# Side-chain replacements in a minibinder against ribosomal protein uS10

An aspartate lies on a strand of bacterial uS10, a protein of the small ribosomal subunit, and provides the only acidic side chain in a site otherwise marked by arginines and a nonpolar stretch running from strand into loop. A helical minibinder of 71 residues faced this site with its first two helices. All structures and changes in binding described here were predicted by computation, and none was observed experimentally.

Target sequence: MMQQNIRIRLKAFDHRTLDLSAKEIVSTAKRTGATVIGPVPLPTRIEKFTVNRSPHVDKKSREQFEIRTFKRVLDIVQPTPQTVDALMKLDLSAGVDVQIQVLG

Starting binder: DEELESIRKTIIETIKELAEEGGKESVEEYAKQAEDVIDEIFDKRGGDKEERKEFKEELNKAVEEAKEYLD

A model of the two together, with the target as the first chain:
Amino acid sequence: MMQQNIRIRLKAFDHRTLDLSAKEIVSTAKRTGATVIGPVPLPTRIEKFTVNRSPHVDKKSREQFEIRTFKRVLDIVQPTPQTVDALMKLDLSAGVDVQIQVLG
Amino acid sequence: DEELESIRKTIIETIKELAEEGGKESVEEYAKQAEDVIDEIFDKRGGDKEERKEFKEELNKAVEEAKEYLD
Repeated sequence: MMQQNIRIRLKAFDHRTLDLSAKEIVSTAKRTGATVIGPVPLPTRIEKFTVNRSPHVDKKSREQFEIRTFKRVLDIVQPTPQTVDALMKLDLSAGVDVQIQVLG
Repeated sequence: DEELESIRKTIIETIKELAEEGGKESVEEYAKQAEDVIDEIFDKRGGDKEERKEFKEELNKAVEEAKEYLD
């Protein structure tokens, strides 16, 4: 295959920042002539932990916290050479983890 | 023609992967956007109406299979 489709996986702790970054990637790909399917949500990762709030421990001083990692995936279909170049130069917001996978 | 086959394979395989990795919401959203992309591709190419219909039917079949997997 001379051209290969691209899958982009995004994750962040802030769903607003995540969706904005996904939108920027989609816009960039479309502007360069590629076709995009997505972004679509993947299940949110939830991590829970317990901490004590005071120097002495009792039943009512414990708190539970959770950290949520939001995830999105999108596919870039029929990317052009301009698409790949533009994506490599793209600066995204801090706090968004981007994983690029070549399909096919 | 080889280009269209590559797109078809990508869409169908992604539906199957989303059924395993994601869930019903992921499959439905991807399929909705994929259907729009199919229309866009065939509008640009001036492709055969029957070929477009077959592509959409294959997509719908994959979505139904994915929903059965999730249920």

At the start, binder helix 1 ran past the target's N5, R7, R9 and the aspartate, D75, while helix 2 followed the target from T35 to P41.

## Trial 1: I7E+L18F+E29Y+Q33P

Before these replacements, binder I7 rested on target V77 and Q78, L18 grazed V40, L42 and V73, E29 lay against V40, and Q33 hydrogen-bonded to the G38 backbone. The variant was predicted to bind far worse than the start and was dropped. It could not be placed reliably. Proline may have disrupted helix 2, and glutamate would suit the nonpolar V77 poorly, but neither effect was isolated.

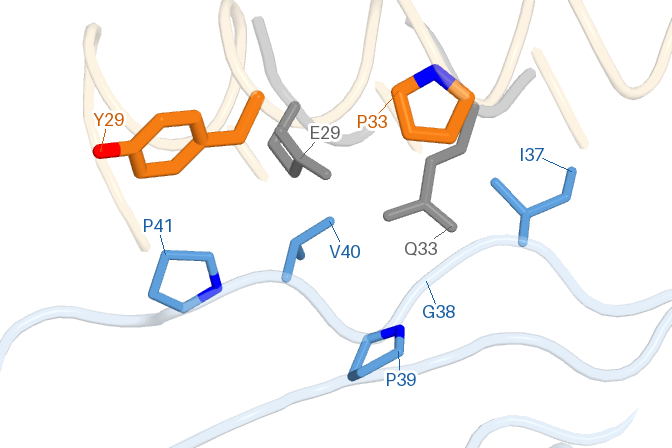
Q33P and E29Y laid onto the earlier pose near target G38 and V40, with old side chains gray, new ones orange and target residues blue. Dashes in these pictures mark polar contacts in a single prediction; some don't hold up in repeat predictions, and the text doesn't count them.

## Trial 2: S26Q+E29L+Q33S+E40K

Binder S26 and Q33 hydrogen-bonded to the target backbone at P41 and G38, respectively, E29 touched V40, and E40 had no lasting partner. Predicted binding was essentially unchanged, and the starting design stayed. Q26 and S33 preserved the backbone bonds and L29 covered V40 and P41, which may explain the tolerance. Binder K40 came near the like-charged target K30, possibly offsetting the added packing.

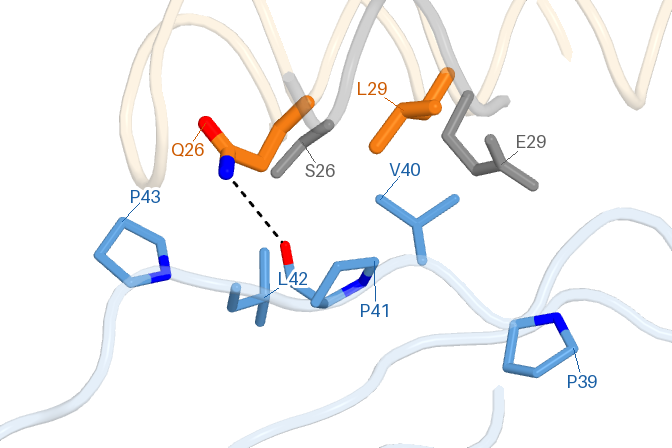
S26Q and E29L beside target V40, P41 and P43.

## Trial 3: E21M

Binder E21 formed a salt bridge with target R9 and leaned on L42. Methionine was predicted to be tolerated, with no advantage, and was not kept. It only brushed R9 and P43, suggesting that the salt bridge contributed little overall, as is common for ion pairs exposed to water.

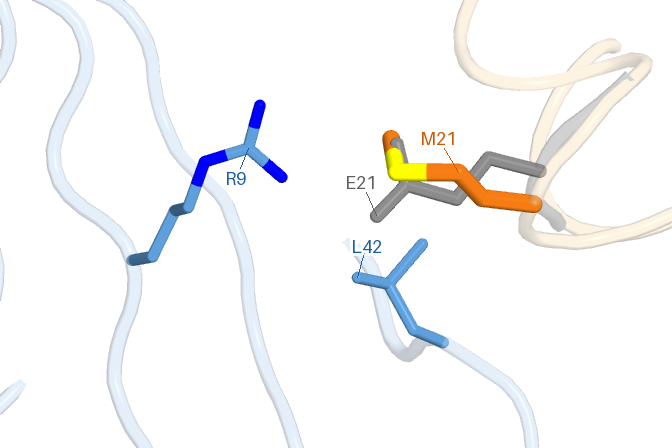
E21M with target R9 and L42.

## Trial 4: E3S

Near the beginning of helix 1, binder E3 lay against target Q78. The serine variant ranked about level with the start, which was retained. S3 scarcely reached target M2 and Q78, so a long side chain appeared dispensable here.

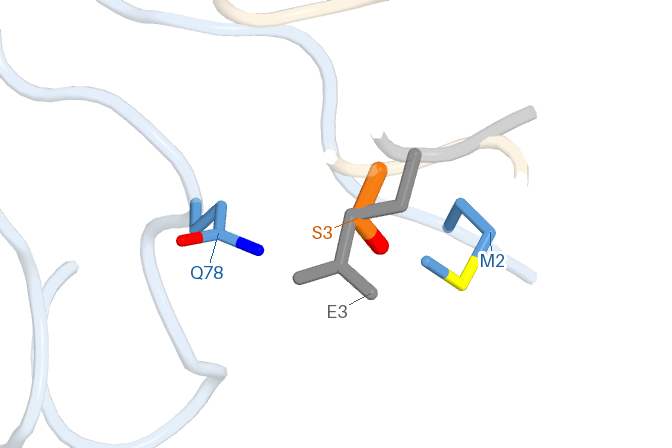
E3S near target M2 and Q78.

## Trial 5: E3H+I7Q+L18V+S26E

Binder E3 and I7 shared target Q78, with I7 also on V77; L18 skimmed V40, L42 and V73, and S26 bonded to the P41 backbone. Predicted binding was greatly reduced, and the set was discarded. H3 and Q7 kept the old partners, but E26 lost the backbone bond and binder E29 left V40. That loosening could have mattered, as could reduced hydrophobicity at positions 7 and 18.

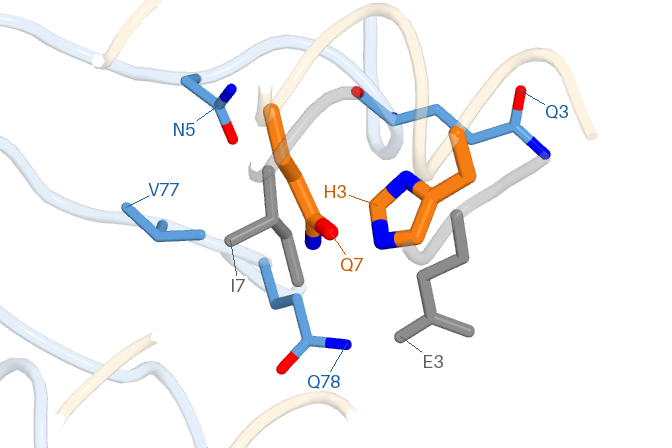
I7Q and E3H among target Q3, N5, V77 and Q78.

## Trial 6: I11M

Binder I11 sat against target I37. With methionine there, the binder was predicted to bind better and became the best design so far. M11 touched the same isoleucine, and binder T14 gained packing against D75, while E17 lost its salt bridge to R7 and A34 eased away from I37. A flexible, unbranched side chain may have let the helix settle more comfortably, although the contacts alone did not explain the gain.

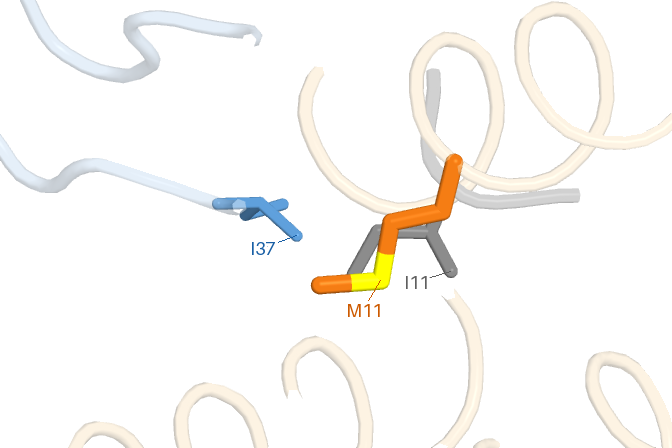
I11M against target I37.

## Trial 7: E40L+K67L

Neither binder E40 in helix 2 nor K67 in helix 3 had a persistent target contact. Together the leucines were predicted to be advantageous, and both were carried forward with M11. L40 lightly touched target T35, L67 remained without a partner, and binder E17 recovered its bridge to R7. The benefit may have been indirect, perhaps through helix stability, and could not be assigned to either replacement.

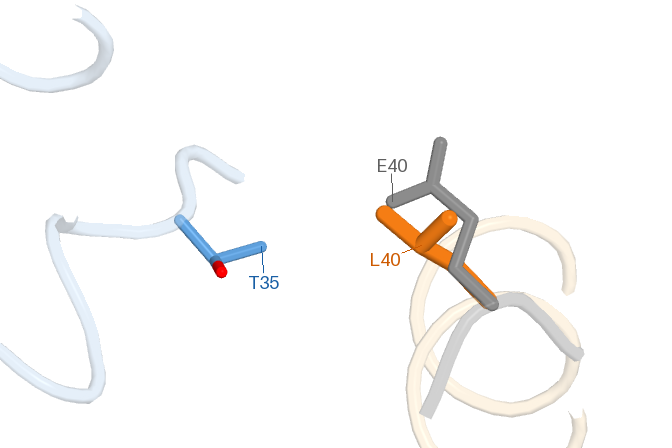
E40L beside target T35.

## Trial 8: T14S+A34F

Binder T14 hydrogen-bonded to target R7 and D75 and also pressed against D75, whereas A34 just reached I37. This variant ranked far lower than the best design so far and was set aside. S14 kept only a backbone hydrogen bond with R7, F34 gained no real packing, and binder E3, S6 and I7 lost contacts. Losing the hold on D75 was a plausible cause, though the bulky phenylalanine might also have shifted the helices.

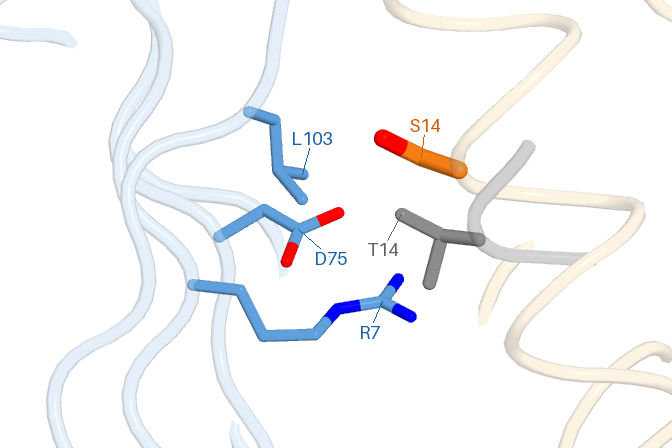
T14S with target R7, D75 and L103.

## Trial 9: E3H+T10F+E29V+Y30R

Binder E3 engaged target Q78, and T10 bonded to N5 while touching D75, V77 and L103. On helix 2, E29 met V40, and Y30 lay on I37 and hydrogen-bonded to D75. The combination was predicted to be severely damaging and was rejected. No dependable pose emerged. Phenylalanine may have crowded the threonine's space, and arginine may have been a poor substitute for the tyrosine ring on I37, despite a charge complementary to D75.

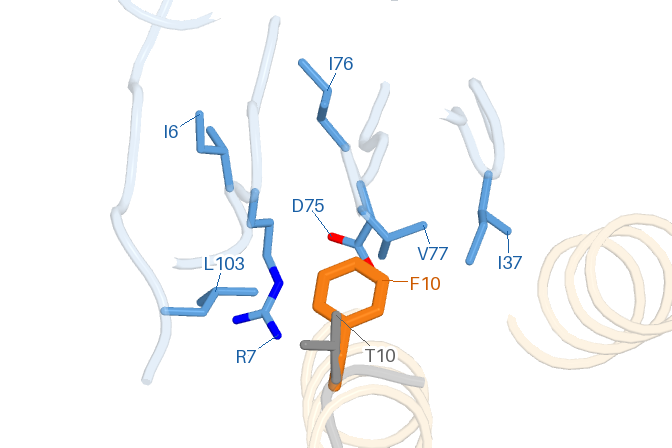
T10F laid onto the earlier pose among target R7, D75, V77 and L103.

## Trial 10: E21R

Binder E21 still paired with target R9 and contacted L42. The arginine variant was predicted to bind much worse, so glutamate remained. Its position on the target was uncertain. Since neutral methionine had been tolerated earlier, repulsion from R9 was a likelier explanation than the mere loss of a salt bridge.

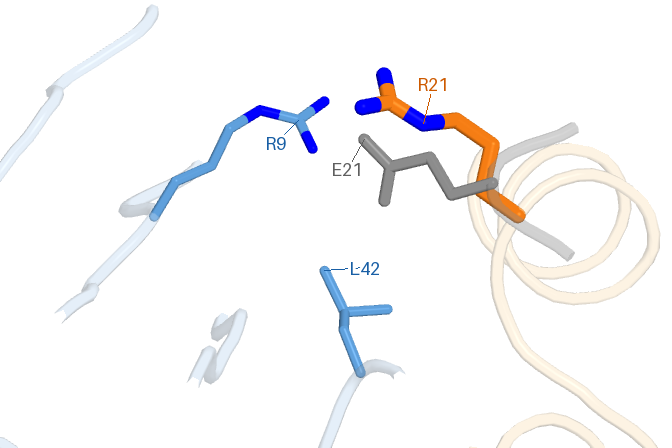
E21R near target R9 and L42.

## Trial 11: I41S

Binder I41, in helix 2, made only glancing contact with target Q78. Serine sharply reduced predicted binding and was not adopted. S41 had no stable partner, and binder E21 lost its contact with L42. These small changes did not account for so large an effect; the isoleucine may have supported the binder's own helix packing.

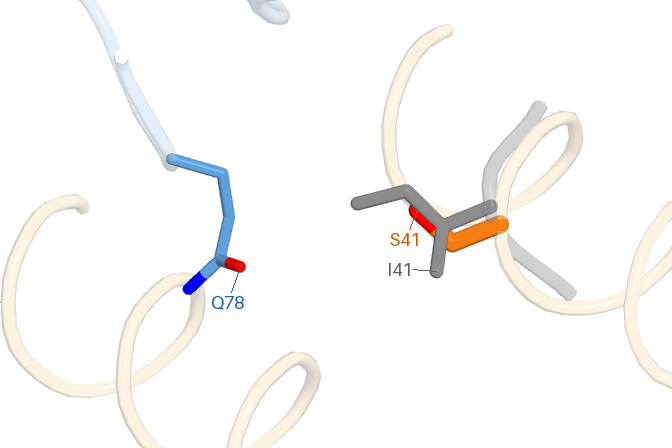
I41S beside target Q78.

## Trial 12: E13N+G23T+E29S+K44R

Binder E13 grazed target R7, the loop residue G23 grazed P43, E29 rested on V40, and K44 had no regular contact. Predicted binding was improved, and all four replacements entered the best design so far. T23 now sat against P43, and R44 hydrogen-bonded to T35 and Q78, a span suited to its broad guanidinium group. N13 and S29 behaved much like their predecessors. The new contacts were plausible contributors, though neither was tested alone.

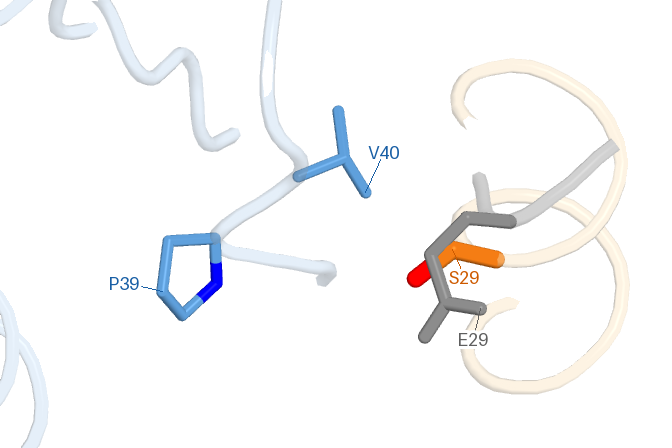
E29S next to target P39 and V40.

## Trial 13: T10N+T14H+S26M+V37I

Binder T10, T14 and S26 supplied hydrogen bonds to target N5, to R7 and D75, and to the P41 backbone, respectively, while V37 covered T35 and I37. The resulting design ranked far lower and was abandoned. It adopted a different pose, with H14 at target R45 and E47, M26 around K11 and F13, and binder I37 on F49, F65 and I67. Changing several hydrogen-bonding residues at once probably undermined the original fit.

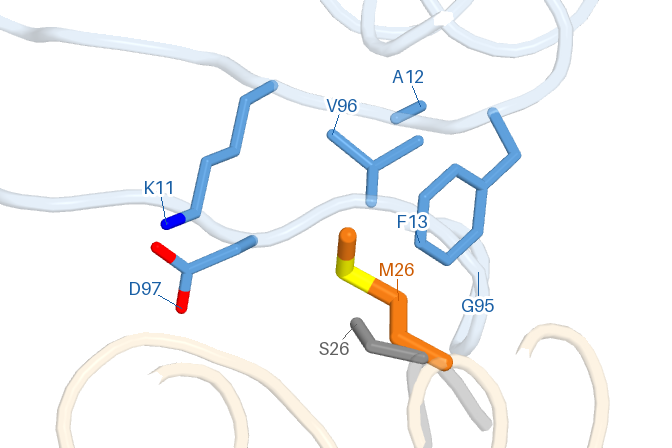
S26M near target K11, F13, G95 and D97, with the old binder laid onto the new pose.

## Trial 14: E2L

Binder E2, near the amino terminus, made no sustained contact with the target. Leucine left predicted binding about the same and was not carried forward. It found no partner either, so its hydrophobic surface presumably went unused.

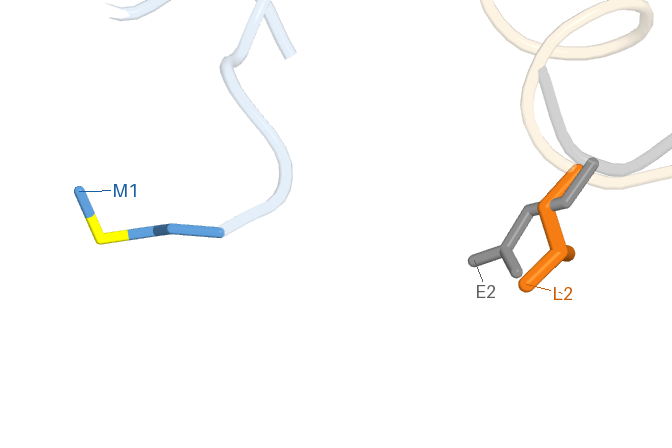
E2L with target M1.

## Trial 15: E17F

Binder E17 now formed salt bridges with both target R7 and R9. Phenylalanine was predicted to be tolerated, but did not displace the best design so far. Its ring lay against R9, L42 and V73, while binder E21 lost its contacts with R9 and L42. Nonpolar packing appeared to compensate for the lost ion pairs.

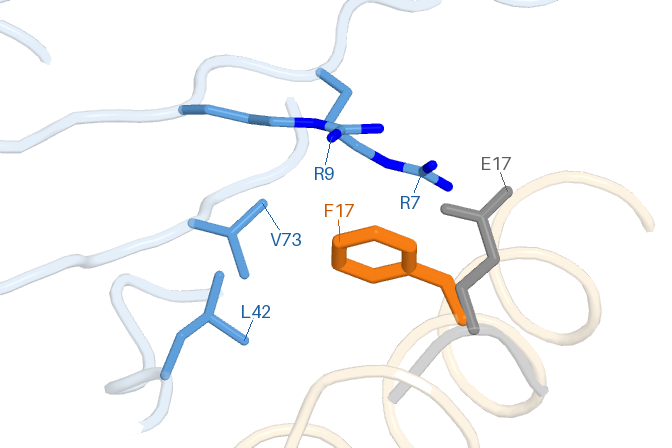
E17F among target R7, R9, L42 and V73.

## Trial 16: T23D+D36S+G47D+E57R

Of these binder residues, only T23 had a steady partner, target P43. The variant ranked about the same, and the replacements were not retained. D23 still met P43 and the others stayed out of contact, which probably explained the lack of change.

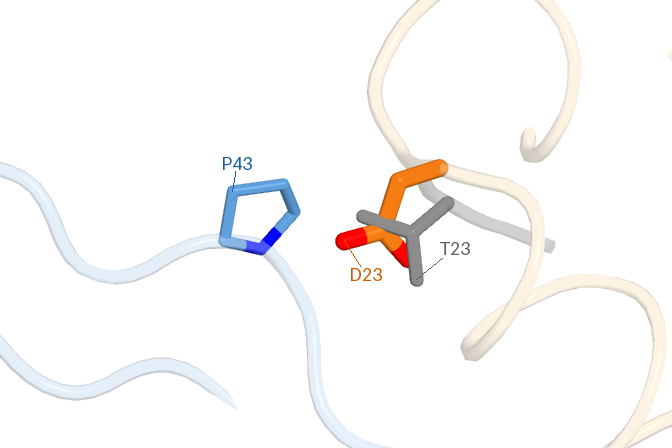
T23D against target P43.

## The final design

The best design overall came from trial 12 and carried I11M+E13N+G23T+E29S+E40L+K44R+K67L. It was predicted to bind far better than the start, with a confidently modelled interface.

Final binder: DEELESIRKTMINTIKELAEEGTKESVESYAKQAEDVIDLIFDRRGGDKEERKEFKEELNKAVEEALEYLD

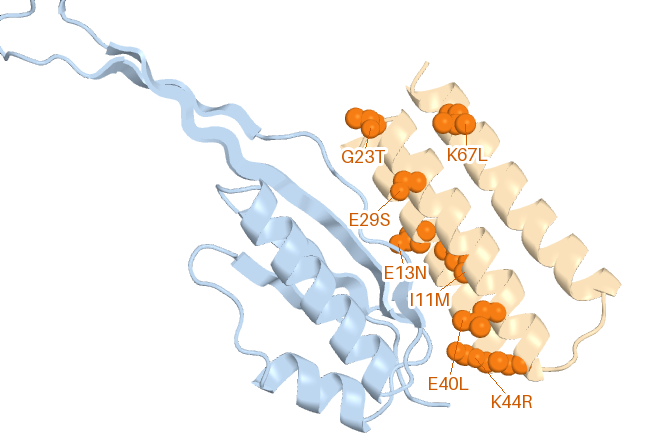
The whole final complex, with the target pale blue, the binder pale orange and side chains that differ from the start as orange spheres.

## What uS10 wants from a binder

The predictions favored a polar center with nonpolar flanks. Binder T10, T14 and Y30 surrounded target D75 and supplied hydrogen bonds to it and to N5 and R7. Hydrophobic I7, L18 and V37 covered target V77, V40 and I37, respectively. These binder positions were changed only in groups, so their individual importance remained an inference. Single replacements gave firmer evidence, favoring methionine over isoleucine at position 11 and isoleucine over serine at 41.

Along the target loop, the favored designs kept neutral hydrogen-bonding side chains, serine or glutamine, at binder positions 26 and 33. Improvements also accompanied leucines at 40 and 67, and a set that placed T23 on target P43 and R44 between T35 and Q78. Binder positions 3 and 29 allowed some variety, and 17 accepted either an acid or an aromatic ring.

The predictions argued against a positive charge at binder position 21, facing target R9, where glutamate or methionine served. Less directly, they disfavored proline within helix 2, polar residues at position 7, and bulky replacements for the threonines beside target D75.